Substitutions in a nanobody designed against alpha-ribazole phosphatase

The target was alpha-ribazole phosphatase from Eubacteriales.

Target sequence: MLKLYLIRHGETDLNKPGIFFGNKDVGLNQIGKKQSEELEKAMDNIELDVIISSPLRRCIETAKGIASRKGLVINVFDELREMDFGLWEGYHYDDVARLYPDEWKKGMEDWRSMHPTNGECFKDFYSRVCNAIRTIIESYDGKNVALITHVGCMRVIVSDLLGLKEEGFWNFYFEHGKYSLLEIEEGHCTIRKINCL

Starting nanobody: EVQLVESGGGVVQPGGSLRLSCAASGFTFENTQNYWYRQAAGIERELIASISTNGKTSYVDSVKGRFTISRDNSENTMYLQMNSLRAEDTGLYYCAAKPGRIPAWASDPFQYWGQGTLVTVSS

Nothing was assayed; all structures and effects on binding were model predictions.

The first variant put lysine in place of Ile102, leucine in place of Trp105 and valine in place of Tyr112. The isoleucine had touched target Trp104 and Met108, the tryptophan had filled an aromatic pocket, and the tyrosine had hydrogen-bonded to target His92. It ranked far lower than the start. No reliable pose emerged, perhaps because hydrophobic packing suffered.

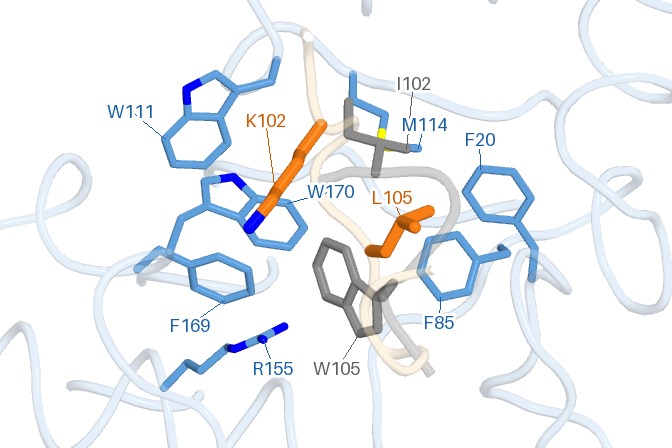
Leucine in place of Trp105 and lysine in place of Ile102 (old gray, new orange), with target Phe20, Phe85 and Trp170 (blue). These views use one predicted model apiece and draw its polar contacts as dashes; the text counts only contacts that most of the models share.

Next came tyrosine in place of Thr28, glutamine in place of Ala106 and leucine in place of Asp108. The originals had hydrogen-bonded to target Asp94, Asn15 and Tyr173, respectively, alanine through its backbone. The variant came out far behind in the prediction. Its placement was uncertain, possibly reflecting crowding or lost polar contacts.

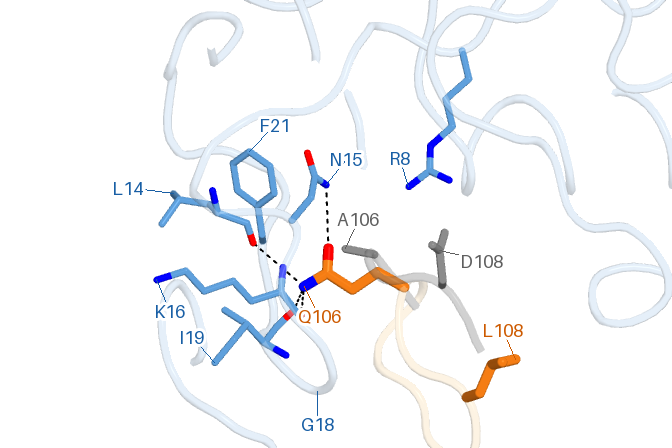
Glutamine in place of Ala106 and leucine in place of Asp108, with target Arg8 and Asn15.

Phenylalanine in place of Ile102, methionine in place of Ala106 and tyrosine in place of Ser107 altered CDR3 where it had met target Trp104 and Phe21 and grazed Pro17. This underperformed badly in silico and gave no dependable pose, suggesting too much bulk.

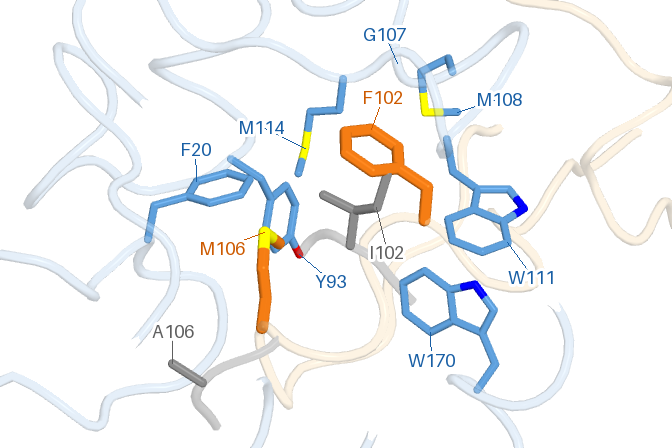
Phenylalanine in place of Ile102 and methionine in place of Ala106, with target Phe20 and Met108.

Another variant had aspartate in place of Phe27, which had brushed target Tyr93, glutamine in place of pocket-filling Trp105, and valine in place of Tyr112, the partner of target His92. It ranked far lower and could not be placed confidently. Polar glutamine probably suited the pocket poorly.

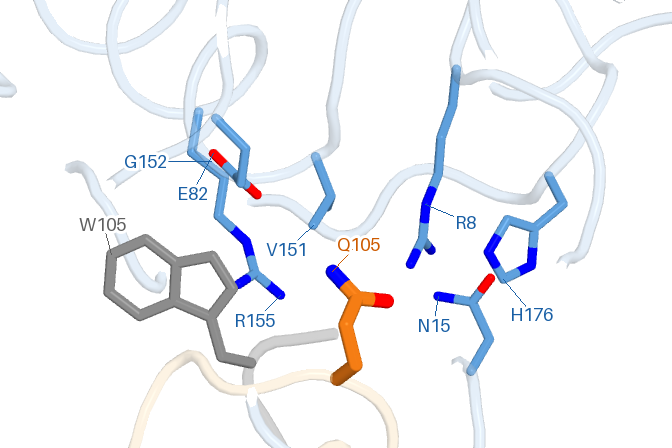
Glutamine in place of Trp105, overlaid on the earlier pose, with target Glu82 and Gly152.

The starting design then received tyrosine in place of Asn31, leucine in place of Ile102 and valine in place of Pro103. The CDR1 asparagine had only grazed target Trp104, against which the other two had rested. This came out ahead in the prediction and became the working design. Binder Tyr31 covered target Tyr93, Ala97, Trp104 and Met108, leucine reached target Trp88 and Gly107, and valine kept proline's partners. Fuller coverage of this hydrophobic patch probably helped, though no substitution was isolated.

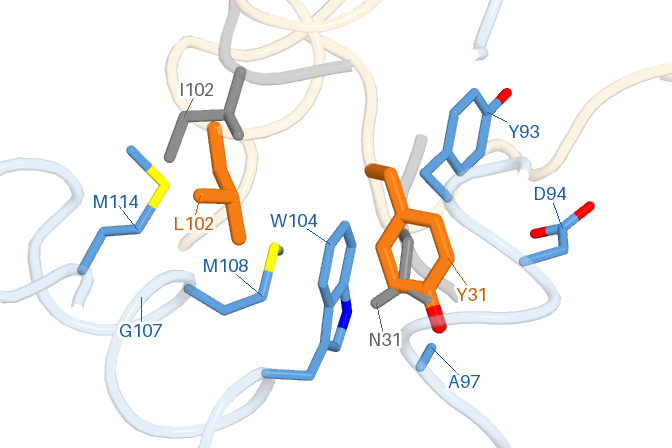
Leucine in place of Ile102 and tyrosine in place of Asn31, with target Tyr93, Trp104 and Met108.

At that patch, phenylalanine in place of Tyr31 and arginine in place of Leu102 were combined with proline in place of Ala104, which had touched target Trp170. The variant ranked far below the working design, without a trustworthy pose. Burying a charge or constraining the loop may have been costly.

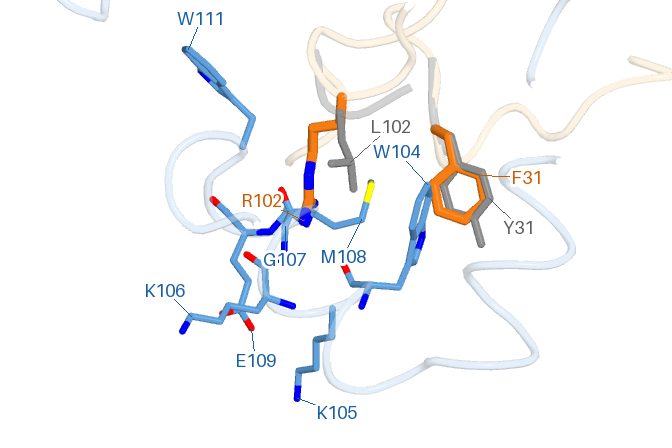
Arginine in place of Leu102 and phenylalanine in place of Tyr31, overlaid on the earlier pose, with target Trp104 and Met108.

The same patch was involved when phenylalanine in place of Tyr31 and tyrosine in place of Leu102 joined arginine in place of Glu30, which had skimmed target Met108. The combination was expected to reduce affinity sharply. Its pose was unresolved; binder position 102 may have lacked room for a ring.

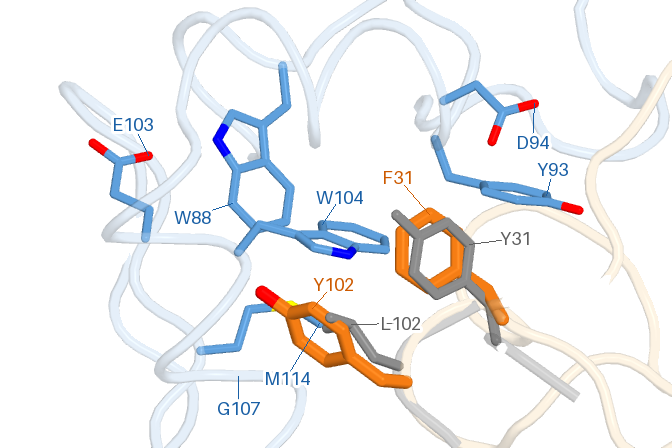
Tyrosine in place of Leu102 and phenylalanine in place of Tyr31, with target Trp88 and Trp104.

Serine in place of Thr28, phenylalanine in place of Trp105 and aspartate in place of Ser107 followed. The originals had, respectively, bonded to target Asp94, filled the pocket and brushed target Pro17. The variant ranked about level and was not kept. Serine still bonded to target Asp94, phenylalanine occupied the pocket, and aspartate formed a salt bridge with target Arg8. The smaller ring apparently sufficed, but the new bridge brought no evident net gain.

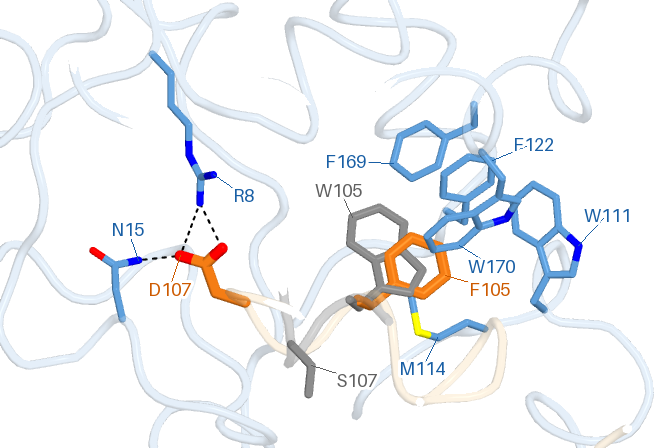
Phenylalanine in place of Trp105 and aspartate in place of Ser107, with target Arg8 and Trp170.

Phenylalanine in place of Trp105 was then combined with phenylalanine in place of Tyr31, on the hydrophobic patch, and arginine in place of Ala104, beside target Trp170. Predicted affinity was essentially unchanged, and the working design stayed. Binder Phe31 kept tyrosine's partners, suggesting that the hydroxyl mattered little. Arginine lay against target Trp170 but near Arg155, where repulsion may have offset any benefit.

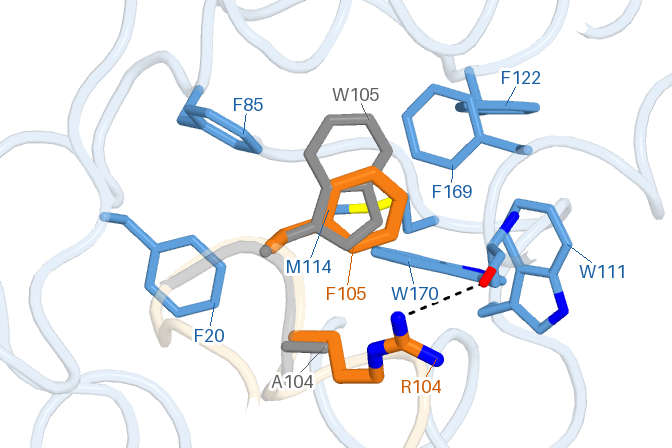
Phenylalanine in place of Trp105 and arginine in place of Ala104, with target Phe169 and Trp170.

The next variant carried lysine in place of Arg101, valine in place of Ala104 and serine in place of Ala106. The arginine had paired with target Glu167, while the alanines had met target Trp170 and the Gly18–Ile19 backbone, respectively. It came out far behind in the prediction. Lysine lost the salt bridge, valine left target Trp170, and serine bonded to target Phe21 instead, suggesting a shifted loop.

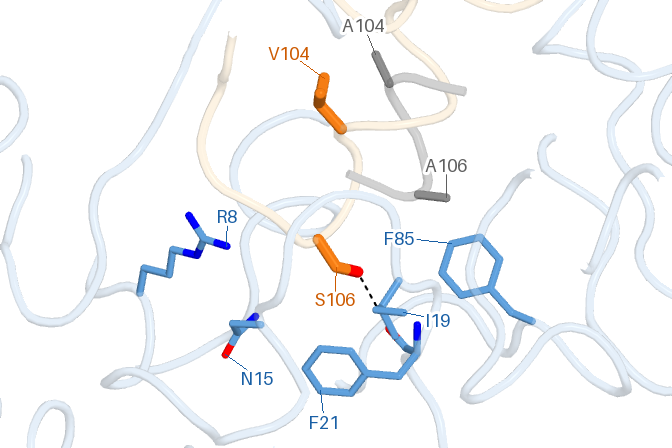
Serine in place of Ala106 and valine in place of Ala104, with target Ile19 and Phe21 and the old binder overlaid on the new pose.

Serine in place of Thr28 and phenylalanine in place of Trp105 returned alongside glutamate in place of Asp108, which had contacted target Arg8 and Tyr173. This variant ranked far higher and became the working design. Glutamate kept the salt bridge to target Arg8 and hydrogen-bonded to Asn15 and His176, while binder Ser107 gained bonds to target Arg8, Leu14 and Ile19. The other two substitutions had ranked level when paired with binder Asp107, so glutamate's longer reach, with Ser107 retained, was the likeliest explanation.

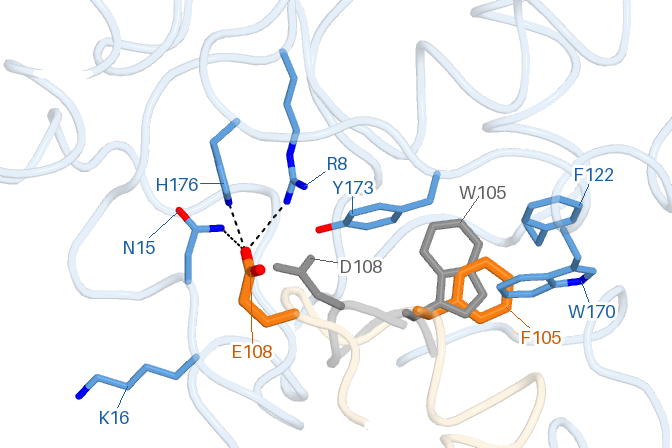
Phenylalanine in place of Trp105 and glutamate in place of Asp108, with target Arg8, Asn15 and His176.

Phenylalanine in place of Arg101, valine in place of Leu102 and glutamine in place of Glu108 changed the partners of target Glu167, Trp104 and Arg8, respectively. The variant greatly underperformed the working design in silico. Valine kept leucine's contacts, but both salt bridges vanished and glutamine found no stable partner, pointing to the lost charges.

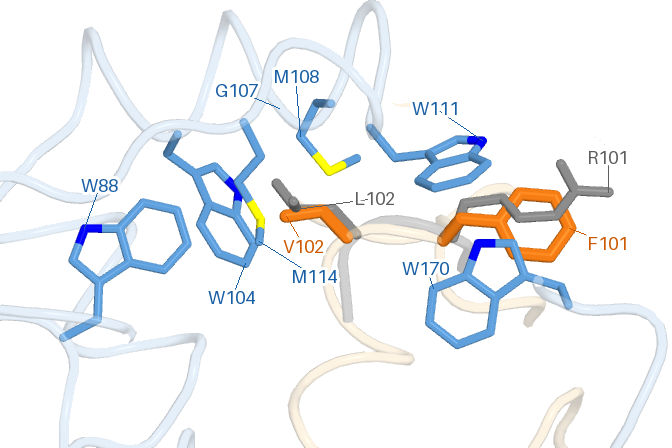
Valine in place of Leu102 and phenylalanine in place of Arg101, with target Trp104 and Trp170.

Another variant put proline in place of Arg101, aspartate in place of Ser107 and aspartate in place of Glu108. These positions had held target Glu167, Arg8 and the loop around Asn15. It ranked far lower. Both aspartates paired with target Arg8, but the Glu167 bridge and serine's bonds to the target backbone disappeared. Negative charge alone seemed insufficient.

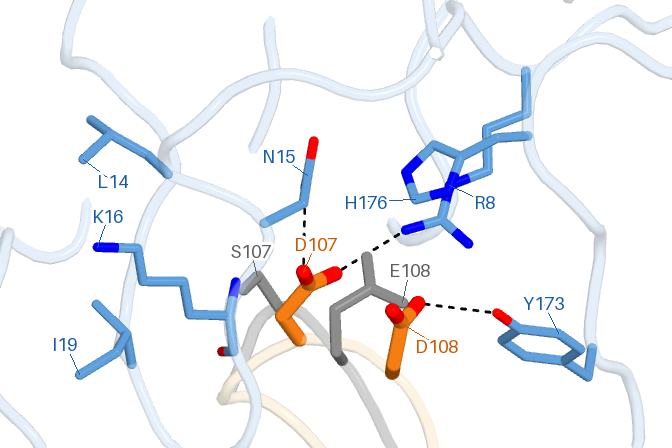
Aspartate in place of both Glu108 and Ser107, with target Arg8, Asn15 and Ile19.

Tryptophan in place of Phe105, in the pocket, came with alanine in place of Pro109, against target Tyr173, and phenylalanine in place of Tyr112, near target Pro17. Together they were expected to reduce affinity greatly. Tryptophan refilled the pocket, but the other two made no lasting contact and binder Ser107 lost hydrogen bonds. Since tryptophan had been tolerated earlier, a loosened loop seemed plausible.

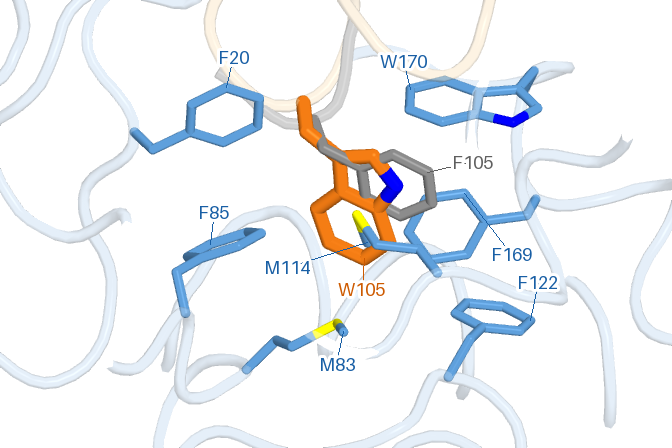
Tryptophan in place of Phe105, with target Met83, Phe85 and Phe122.

Arginine in place of Ser28, valine in place of Tyr31 and tryptophan in place of Tyr112 changed residues that had met target Asp94, the hydrophobic patch and, faintly, Pro17. The variant fell far behind in the prediction. Arginine paired with target Asp94, but valine reached only target Tyr93, tryptophan had no steady partner, and binder Ser107 lost bonds. Reduced packing probably contributed.

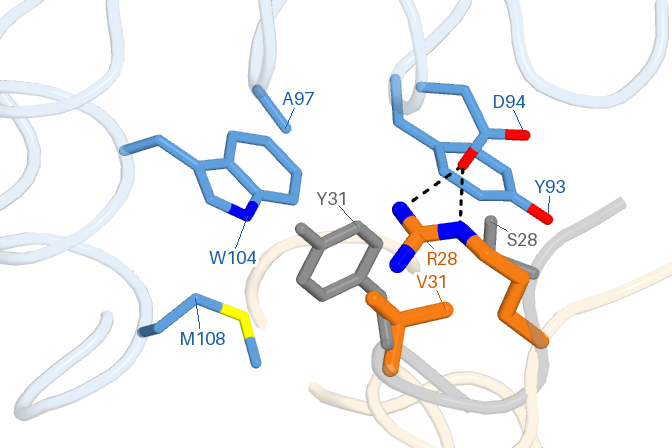
Valine in place of Tyr31 and arginine in place of Ser28, with target Tyr93 and Asp94.

The best design ranked far higher than the start and had a confidently predicted interface. It carried Ser28, Tyr31, Leu102, Val103, Phe105 and Glu108.

Final sequence: EVQLVESGGGVVQPGGSLRLSCAASGFSFEYTQNYWYRQAAGIERELIASISTNGKTSYVDSVKGRFTISRDNSENTMYLQMNSLRAEDTGLYYCAAKPGRLVAFASEPFQYWGQGTLVTVSS

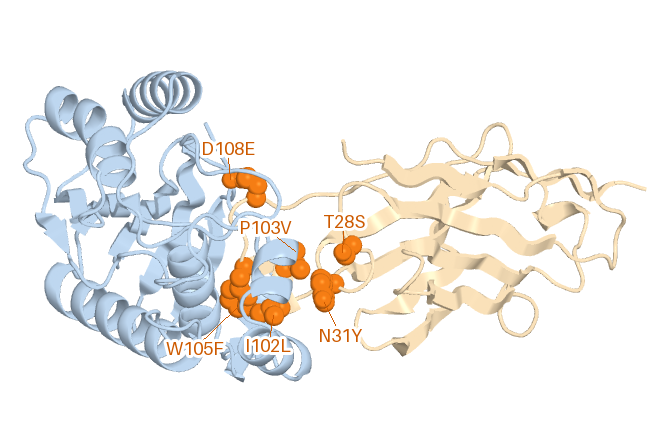
The final complex, with the target pale blue, the binder pale orange and substituted side chains as orange spheres.

The predictions favored a binder combining hydrophobic packing with well-placed polar groups. For packing, they favored an aromatic ring at binder position 31, medium-sized aliphatic residues at 102 and 103 against target Trp104, and phenylalanine or tryptophan at 105 in the aromatic pocket. For polar contacts, they favored binder Arg101 opposite target Glu167, Ser107 along the target's loop backbone, Glu108 reaching target Arg8, Asn15 and His176, and a small hydroxyl side chain at 28 beside target Asp94.

They disfavored positive or aromatic residues at binder position 102, nonaromatic ones at 105, anything larger than alanine at 106, an uncharged 108, and losing Arg101 or Pro109. Because substitutions always came in groups, each preference remained an inference.